# Fitting an antibody to the strands and loop of a cupin

The surface this antibody covers has two parts: a largely hydrophobic patch of beta strands, and an adjoining loop that presents an arginine and several backbone groups. It belongs to a quercetin dioxygenase-like cupin family protein from Streptosporangiaceae. All structures and shifts in binding described here are computed, and none is confirmed by measurement.

Target: MGDEGEPISFLGRRLPAAFELHVVVVAPGGVHAYDGAEWRDAIVLVEHGVIELVYSAGGGRVCETGDVMWLDGLPVRAMRNTRDEPVVLVAVSRRDADRA

Starting antibody Fv: VH: EVQLVESGGGLVQPGGSLRLSCAASGFIFAVFSMNWVRQAPGKGLEWVGEIRSKALGYTTHYAESVKGRFTISRDDSKNSLYLQMNSLKTEDTAVYYCARLVKDTGIRSPENFNEDPWGQGTTVTVSS VL: DIVMTQTPLSLSVTPGQPASISCKSSQSLVDEYGINLLNWVLQKPGQSPQRLIYEASNRDSGVPDRFSGSGSGTDFTLKISRVEAEDVGVYYCMQDLNLYTFGQGTKLEIK

The two are predicted to dock like this:
Amino acid sequence: MGDEGEPISFLGRRLPAAFELHVVVVAPGGVHAYDGAEWRDAIVLVEHGVIELVYSAGGGRVCETGDVMWLDGLPVRAMRNTRDEPVVLVAVSRRDADRA
Amino acid sequence: EVQLVESGGGLVQPGGSLRLSCAASGFIFAVFSMNWVRQAPGKGLEWVGEIRSKALGYTTHYAESVKGRFTISRDDSKNSLYLQMNSLKTEDTAVYYCARLVKDTGIRSPENFNEDPWGQGTTVTVSS
Amino acid sequence: DIVMTQTPLSLSVTPGQPASISCKSSQSLVDEYGINLLNWVLQKPGQSPQRLIYEASNRDSGVPDRFSGSGSGTDFTLKISRVEAEDVGVYYCMQDLNLYTFGQGTKLEIK
């Protein structure tokens, strides 16, 4: 008997037409600057790897594969990958016609 | 460049076993479901089975014709997909392809997430 | 199991003329979001398969606009408006609503 709960992944699922995916890859040892507009109104999943959220005031939080996040409005300055494998973050949001 | 390269094909007797490998490069293998598809000589394409990503529990599914005899596995650290074939029959003679068979649409992502790569195939011949 | 049936199984076309291939499924290929989960795949001689059309009518990147897909539910069509020599090969429809099933293939030849 395997896991009872369904694993969370957006890359292996079809989406309703009203939604879109935004994928961010952070290379091993890489840093992705935080831009609040990138994450606006999005549910964010760590699809693969381990990412550290680096807070503006210092310190951070480690997020692992399977973690679901809401990054909009957070005091985060960067997202850092300190591991030897890439990190894949997937953001699901409703399509934003104003962002054309 | 996104690539899939199969290996391990050969000649084997009925009732024998063979293990195929597929090496992936140019994309983040670990986040995709992967598939085996085969083609018997002079025949059409037949889906053999899939293995889903770690995020989806490494769940496997098989065509009825191979269920119980074939096992799909993957090693994400080696970017590799495998097909273990046991109790081989003459009707298993085919070229075996690995493929992503991408289902995700509307993805705003690096271009290689939207590609639907297939390997060049490896030939398995089951004959006495 | 979803059965996919293609017609014709073989087609011989003069260059520059149109071609049309039909694919019928044993059950509707419309998912819960109203999307038709039907793909068209081409295998050129001596090559591995390549996808041309996904979701019934969307061309993959790099596929010429002379290829078009249409249809819904259980009836689908691939059209080539002007067949070129490079278009020879075997065309398969494939459903991906419930696992994967290929049609028998339609061999396109130039006469």
């Amino acid at each position: 008997m395997g896991d009872e709960g369904e694993p969370i992944s957006f890359l292996g699922r079809r989406l309703p037409a009203a939604f879109e995916l935004h994928v961010v890859v952070v290379a091993p040892g890489g840093v992705h600057a935080y831009d609040g507009a990138e994450w606006r109104d999005a549910i964010v999943l760590v699809e693969h790897g381990v990412i550290e959220l680096v807070y503006s005031a210092g310190g951070g939080r480690v997020c692992e594969t399977g973690d679901v996040m809401w990054l909009d409005g957070l005091p985060v300055r960067a997202m850092r990958n300190t591991r030897d494998e890439p990190v894949v973050l997937v953001a699901v949001s409703r399509r934003d016609a104003d962002r054309a | 460049e996104v690539q899939l390269v199969e290996s391990g094909g050969g000649l084997v007797q009925p009732g024998g076993s063979l293990r195929l490998s597929c090496a992936a490069s140019g994309f983040i293998f670990a986040v995709f479901s992967m598939n085996w598809v085969r083609q018997a000589p002079g025949k059409g394409l037949e889906w053999v089975g899939e293995i889903r990503s770690k995020a989806l529990g490494y769940t496997t599914h098989y065509a009825e014709s191979v269920k119980g005899r074939f096992t799909i596995s993957r090693d994400d650290s080696k970017n590799s997909l495998y097909l273990q074939m046991n109790s081989l029959k003459t009707e298993d003679t085919a070229v075996y392809y690995c493929a992503r068979l991408v289902k995700d649409t509307g993805i705003r992502s690096p271009e290689n997430f939207n590609e639907d790569p297939w390997g060049q195939g490896t030939t398995v011949t089951v004959s006495s | 199991d979803i059965v996919m049936t293609q017609t014709p199984l073989s087609l011989s076309v003069t260059p520059g003329q149109p071609a049309s291939i039909s694919c019928k499924s044993s059950q509707s290929l419309v998912d819960e979001y109203g999307i038709n989960l039907l793909n068209w795949v081409l295998q050129k001689p001596g090559q591995s398969p390549q996808r041309l059309i996904y979701e019934a009518s969307n061309r993959d990147s790099g596929v010429p606009d002379r290829f078009s897909g249409s249809g819904s539910g259980t009836d689908f069509t691939l059209k080539i408006s002007r067949v070129e020599a490079e278009d020879v090969g075997v065309y398969y429809c494939m459903q991906d609503l419930n696992l994967y099933t290929f049609g028998q293939g339609t061999k396109l030849e130039i006469k």

Numbering is sequential along each chain and follows no antibody scheme. Binder residues are marked heavy or light, and unmarked residues belong to the target. Each candidate is made from the incumbent, the best design so far, and its changes are carried forward only if it takes that place.

## The heavy-chain footprint

The first candidate is heavy L56->N/F113->M. Heavy L56, in CDR-H2, rests against S9, while heavy F113, in CDR-H3, covers L11, V23 and V25. Introduced into this binder, the pair is a predicted setback for binding. The complex cannot be placed reliably, so lost hydrophobic contact is only a possible explanation.

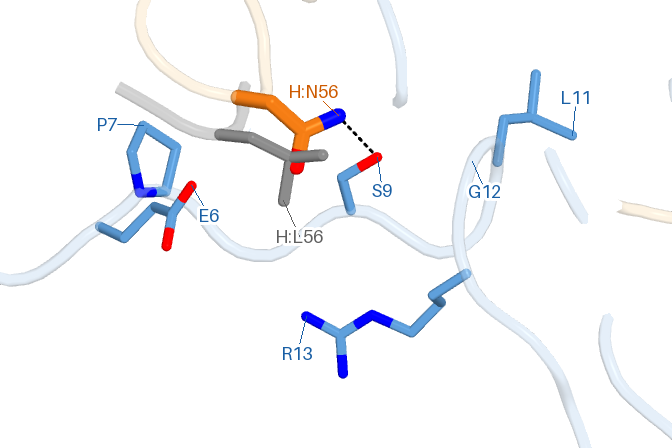
Heavy L56->N near target S9, L11 and G12, with the old side chain gray, the new one orange and target residues blue. Only one of the repeated predictions is pictured each time, with dashes for its possible hydrogen bonds; a bond that most other predictions lack is treated as absent in the text.

Next comes heavy I28->V/P110->S. Heavy I28, in CDR-H1, contacts V25, P86 and V88, and heavy P110, in CDR-H3, contacts V23. The computed binding call is an improvement, making this the incumbent. Valine keeps the same partners, serine has no lasting contact, and heavy R108 gains contact with E20. Removing proline may let the loop settle differently, but neither change is tested alone.

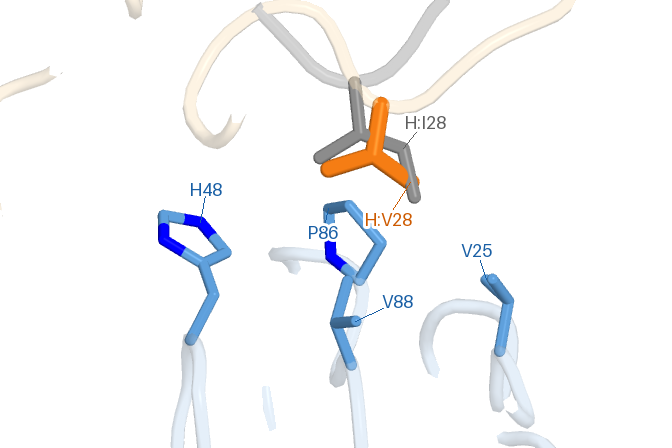
Heavy I28->V beside target V25, P86 and V88.

## Light CDR-L1 and the heavy-chain loops

Heavy V28->T/light D31->W/light L37->Q alters both sides of the site. Heavy V28 meets V25, P86 and V88; in CDR-L1, light D31 grazes R14 and light L37 lies against it. The likely effect is that binding gets much weaker. No reliable arrangement emerges, although making two hydrophobic contact residues polar and removing an acid near arginine could each contribute.

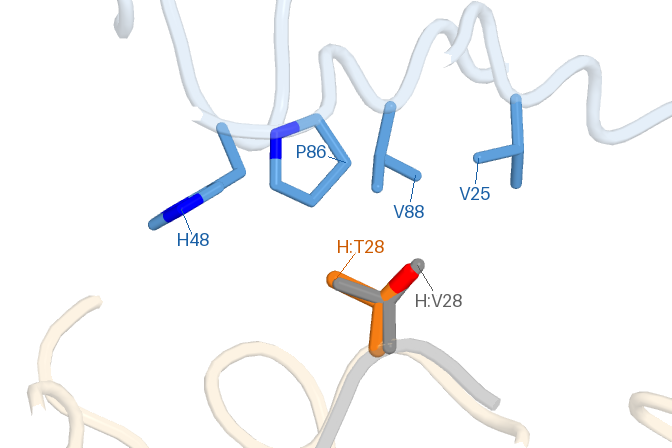
Heavy V28->T beside target V25, P86 and V88.

In heavy I107->M/heavy R108->W/light Y33->F, the outgoing CDR-H3 isoleucine touches L21, and the arginine touches E20 near the like-charged R95. Light Y33 spans R14, L15 and P16. Binding-wise, the variant is predicted to be impaired. Methionine and phenylalanine keep the old partners, but tryptophan only skims L21, H22 and V23, and heavy G106 loses its backbone hydrogen bond with L21. Disturbed pairing with the strand is a plausible cause.

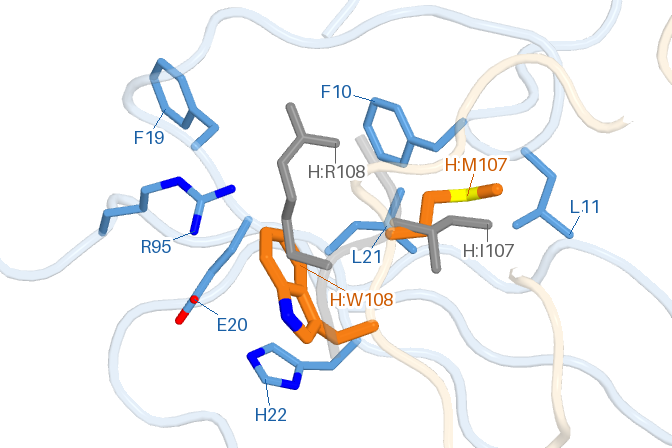
Heavy I107->M/R108->W near target E20, L21 and H22, with the old binder laid onto the new pose.

Light D31->R/Y33->F replaces the aspartate at the edge of R14 and the tyrosine along R14, L15 and P16. Set against the incumbent, its modelled binding is far inferior. The new contacts are too uncertain to read. A positive charge near R14 may be repelled, though the missing tyrosine hydroxyl could also matter.

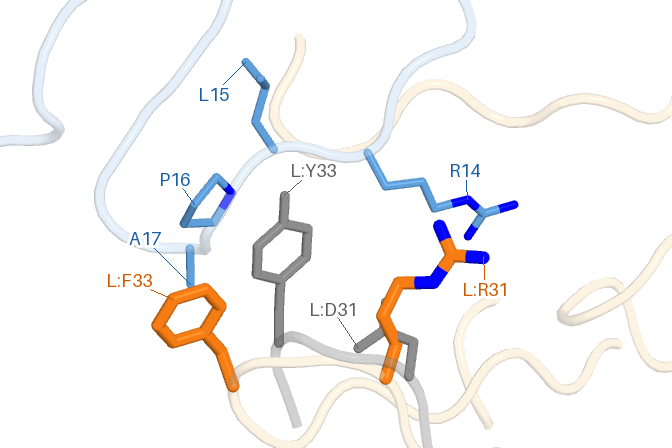
Light D31->R/Y33->F near target R14, L15 and P16.

Light Y33->E changes only the ring covering R14, L15 and P16. In this binder, it is an expected setback. Glutamate retains just P16, and light D96 loses a backbone hydrogen bond to R14, although light E55 gains a salt bridge there. An added negative charge apparently cannot replace the ring's broad contact.

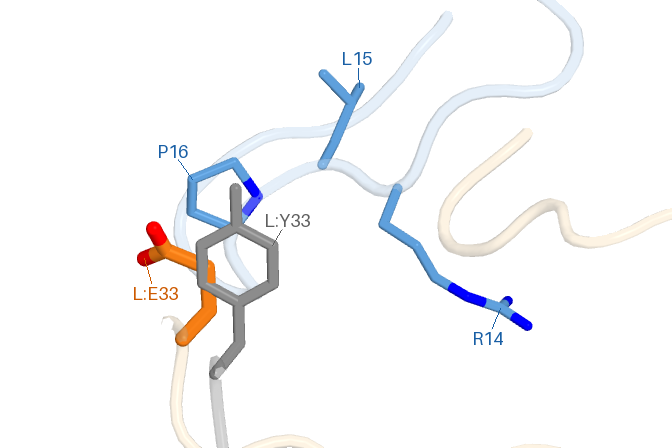
Light Y33->E beside target R14, L15 and P16.

## The strand patch

Heavy T105->S/I107->T shrinks two CDR-H3 residues: the threonine brushes R13 and L15, and the isoleucine sits on L21. The computed binding call is weakened relative to the incumbent. Serine has no stable partner, and although heavy T107 still reaches L21, the backbone bond from heavy G106 to L21 disappears. A smaller, more polar neighbour may support that pairing less well.

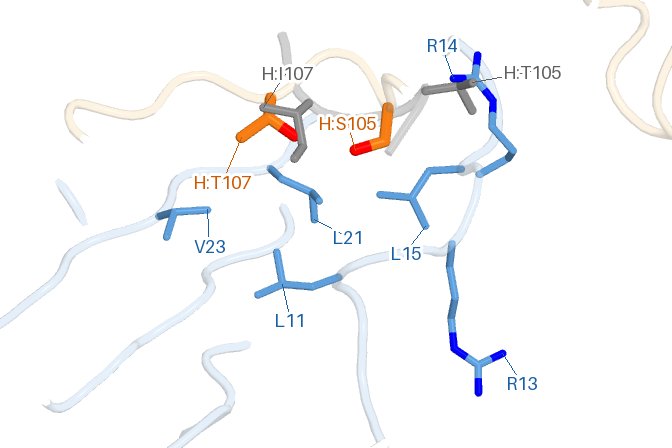
Heavy T105->S/I107->T near target R13, L15 and L21.

Heavy A30->L enlarges a CDR-H1 residue that only just reaches H48. The predicted effect is weaker binding. Leucine settles against H48 and light D96 gains a salt bridge with R14, but heavy V28 loses P86 and V88, and heavy V31 loses H48. The larger side chain seems to win its contact by displacing its neighbours.

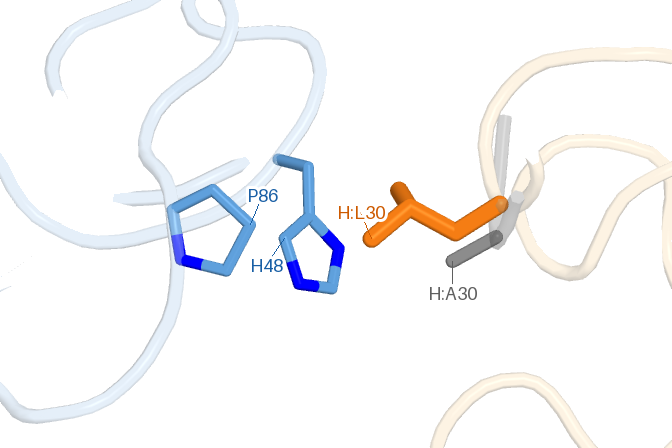
Heavy A30->L near target H48 and P86.

Heavy F113->V removes the ring lying across L11, V23 and V25. In modelled binding, this variant is impaired. Valine holds no lasting contact with the target. It is still hydrophobic, but probably too short to reach the patch.

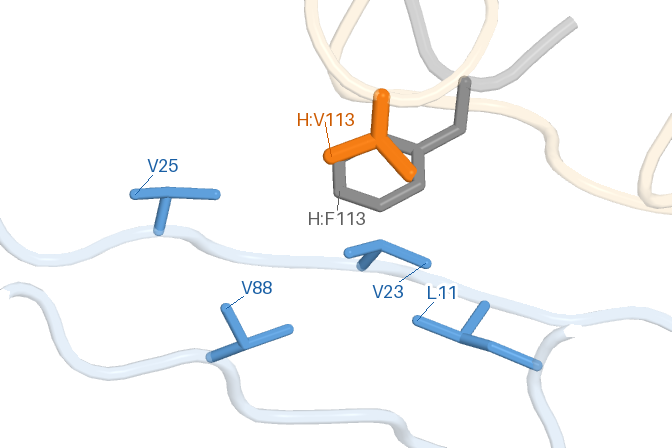
Heavy F113->V with target L11, V23, V25 and V88.

## Between the strand and the arginine loop

Heavy R108->Y/light D31->W puts aromatics in place of the arginine against E20 and the aspartate grazing R14. Compared with the incumbent, its predicted binding is inferior. Tyrosine keeps E20, tryptophan contacts R14 and L15, and light D96 gains a salt bridge with R14, but light Y33 loses L15. The light-chain rings may compete for one surface, though the contacts do not settle the cause.

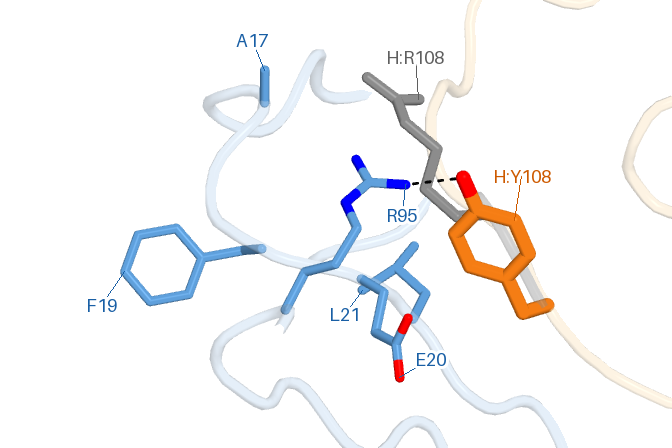
Heavy R108->Y near target E20, L21 and R95.

Heavy G106->L/light Y33->K replaces a glycine whose backbone bonds to L21 and the tyrosine over R14, L15 and P16. The computed call is weakened binding. The backbone bond survives, while lysine shifts to L15, P16 and A17. Heavy R108 trades E20 for backbone hydrogen bonds to H22 and V23, and heavy F113 gains V88. Losing aromatic cover of R14 may outweigh these additions.

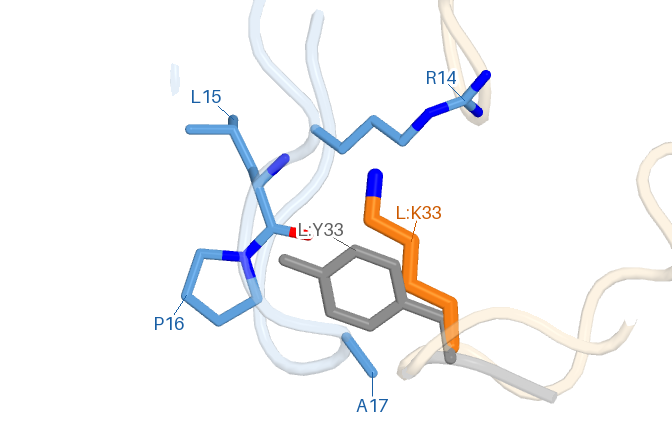
Light Y33->K near target R14 through A17, with the old binder laid onto the new pose.

## Along the target loop

Heavy L56->Y changes the CDR-H2 leucine, which in the incumbent lies against G12 and R13. The expected effect is much stronger binding, and this candidate becomes the incumbent. Tyrosine contacts S9 and G12 and hydrogen-bonds to the L11 backbone. Heavy R52 also gains a hydrogen bond to the G12 backbone, and heavy F113 reaches V88. A flat ring with a polar tip appears well suited to a loop whose small residues leave backbone accessible.

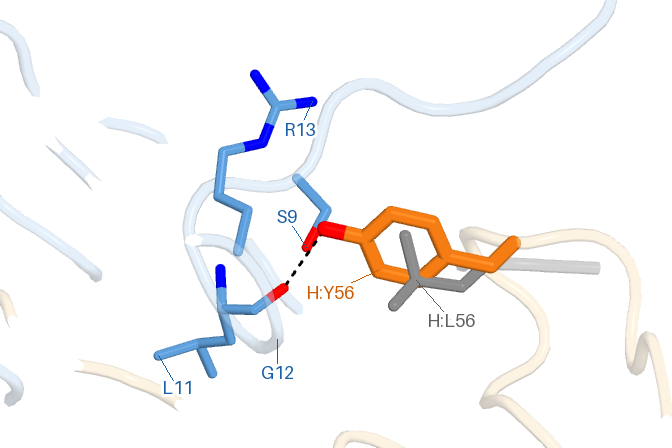
Heavy L56->Y beside target S9, L11, G12 and R13.

Light Y33->M/L97->W replaces the ring on R14, L15 and P16, along with a CDR-L3 leucine marginally touching R14. Binding-wise, the variant is computed to be impaired. Methionine keeps the same partners, and tryptophan finds no steady one. The contacts explain little here, although a flexible chain may fit less snugly than a ring.

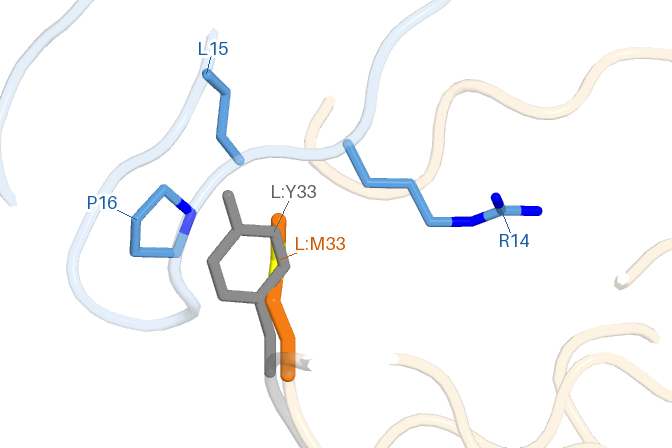
Light Y33->M beside target R14, L15 and P16.

## CDR-H3 and CDR-L1 across the site

Heavy S110->I places a branched hydrophobe where serine skims V23. Introduced into this binder, it is a predicted setback. Isoleucine makes no closer contact with V23, while heavy Y56 picks up P7. The cause is unclear; the added hydrophobic bulk may simply remain unburied.

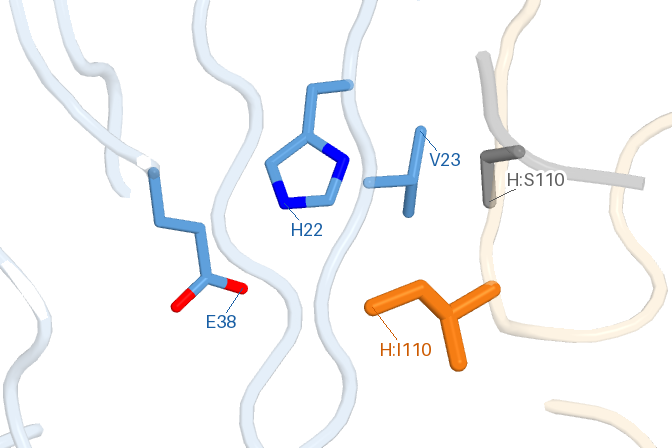
Heavy S110->I near target H22, V23 and E38, with the old binder laid onto the new pose.

Heavy S110->E/heavy N114->R/light I35->Y changes that same serine by V23, an asparagine with no regular target partner, and a CDR-L1 isoleucine grazing L15. The computed binding call is improved, and all three changes enter the incumbent. Glutamate lies along V23 and V25, while the arginine makes no lasting contact. Tyrosine contacts R14 and A17 and hydrogen-bonds to the backbones of L15 and A17. Heavy S109 gains a hydrogen bond to H22, and light E55 a salt bridge with R14. Longer reach on both sides probably helps, but the credit cannot be divided.

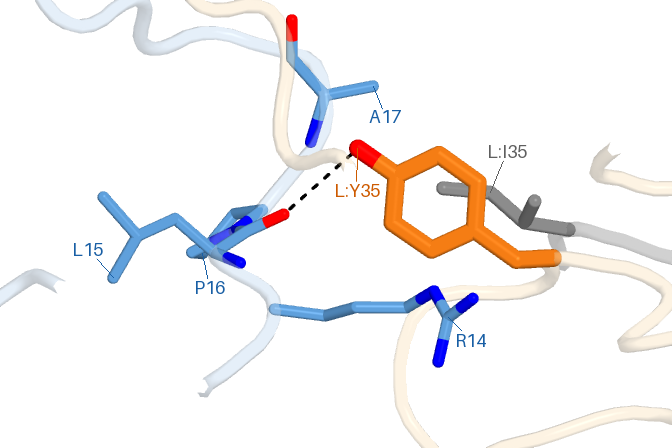
Light I35->Y beside target R14, L15, P16 and A17.

Heavy S109->G replaces a serine that hydrogen-bonds to H22 and the V23 backbone. The likely effect is binding that is neither stronger nor weaker, so the incumbent stays. Glycine only brushes those residues, and light Y35 loses its packing against A17. However, heavy R108 pairs with the V23 backbone, and heavy E110 contacts V24 and bonds to the V25 backbone. These gains may offset the losses.

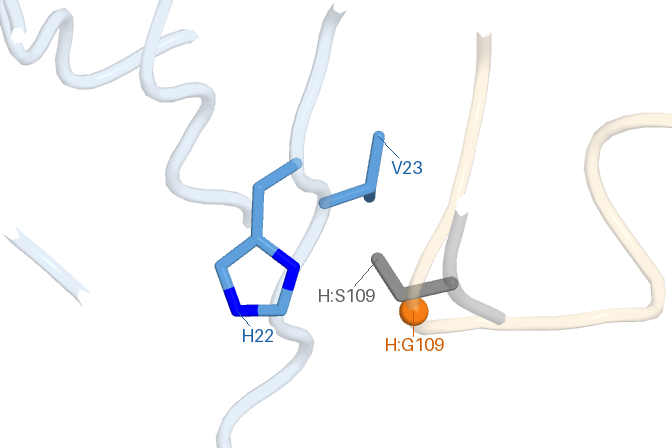
Heavy S109->G beside target H22 and V23.

In heavy G106->N/light Y35->N, the outgoing glycine lightly touches E20, L21 and R95, while the tyrosine engages R14, L15 and A17. Predicted binding is essentially unchanged, and neither change is kept. Heavy N106 hydrogen-bonds to the backbones of P16 and F19, and both contacts L21 and pairs with its backbone. Light N35 has no stable contact. A gain on one chain plausibly cancels a loss on the other.

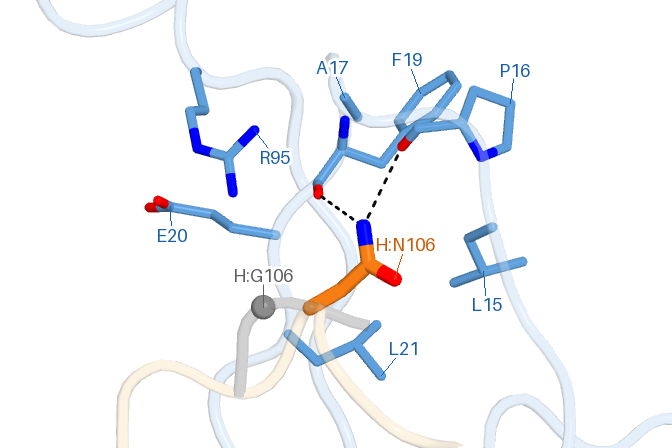
Heavy G106->N near target P16, F19 and L21.

Heavy F113->M/light Y33->D replaces the ring covering L11, V23, V25 and V88 and the ring covering R14, L15 and P16. Set against the incumbent, its modelled binding is inferior. Methionine keeps only V23, aspartate scarcely reaches P16, and heavy E110 loses V25. As with the single changes at these positions, lost aromatic coverage is the likely reason.

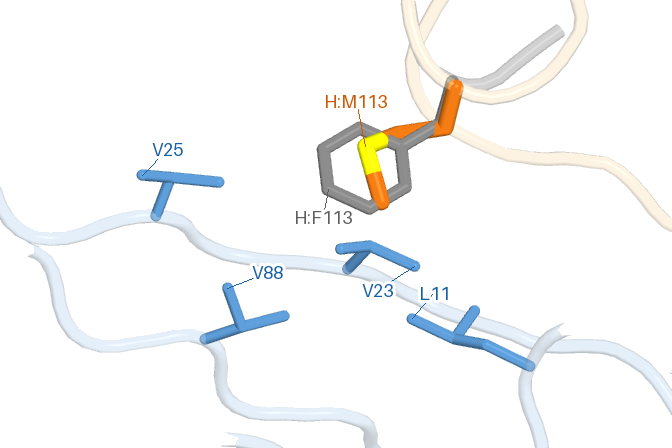
Heavy F113->M with target L11, V23, V25 and V88.

## The whole interface

The best design carries heavy I28->V/L56->Y/P110->E/N114->R and light I35->Y. It is predicted to bind far better than the start, and its interface is modelled with confidence.

Final sequence: VH: EVQLVESGGGLVQPGGSLRLSCAASGFVFAVFSMNWVRQAPGKGLEWVGEIRSKAYGYTTHYAESVKGRFTISRDDSKNSLYLQMNSLKTEDTAVYYCARLVKDTGIRSEENFREDPWGQGTTVTVSS VL: DIVMTQTPLSLSVTPGQPASISCKSSQSLVDEYGYNLLNWVLQKPGQSPQRLIYEASNRDSGVPDRFSGSGSGTDFTLKISRVEAEDVGVYYCMQDLNLYTFGQGTKLEIK

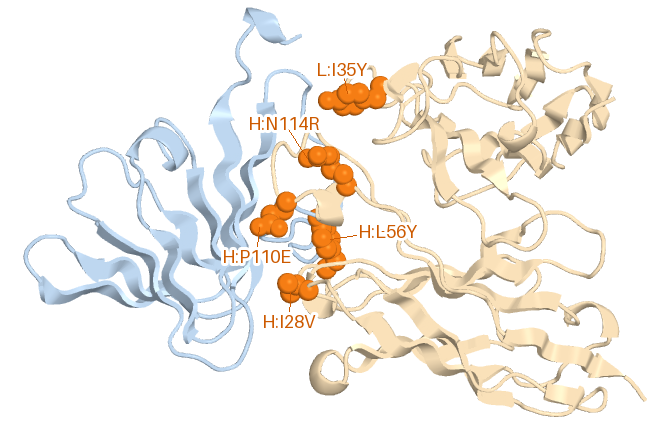
The whole final complex, with the target pale blue, the binder pale orange and side chains that differ from the start as orange spheres.

On the strands, the predictions favor phenylalanine at heavy 113, reaching across V23, V25 and V88 to the loop's L11. Compact hydrophobes at heavy 28, 31 and 107 complete that cover, while heavy 30 is better left small. Heavy R108 pairs with the L21 backbone and forms a salt bridge with E20. At heavy 110, glutamate belongs to the best combination, whereas isoleucine is disfavored. Heavy 109 accepts serine or glycine.

On the target loop, the predictions favor tyrosines. The clearest case is heavy 56, where one change adds both ring contact and a hydrogen bond to the target backbone. Light Y33 covers R14 through P16, and every candidate replacing it ranks lower. Light Y35 adds further bonds to the backbone, though it is tested only in combination. Light L37 lies against R14, and the acids at light 55 and 96 answer its charge.

The predictions argue against shrinking the contact rings, making hydrophobic contact residues polar, and adding bulk that displaces neighbours. Combinations with arginine or tryptophan at light 31, or an aromatic at heavy 108, also fare poorly. A new contact is most promising when those around it survive.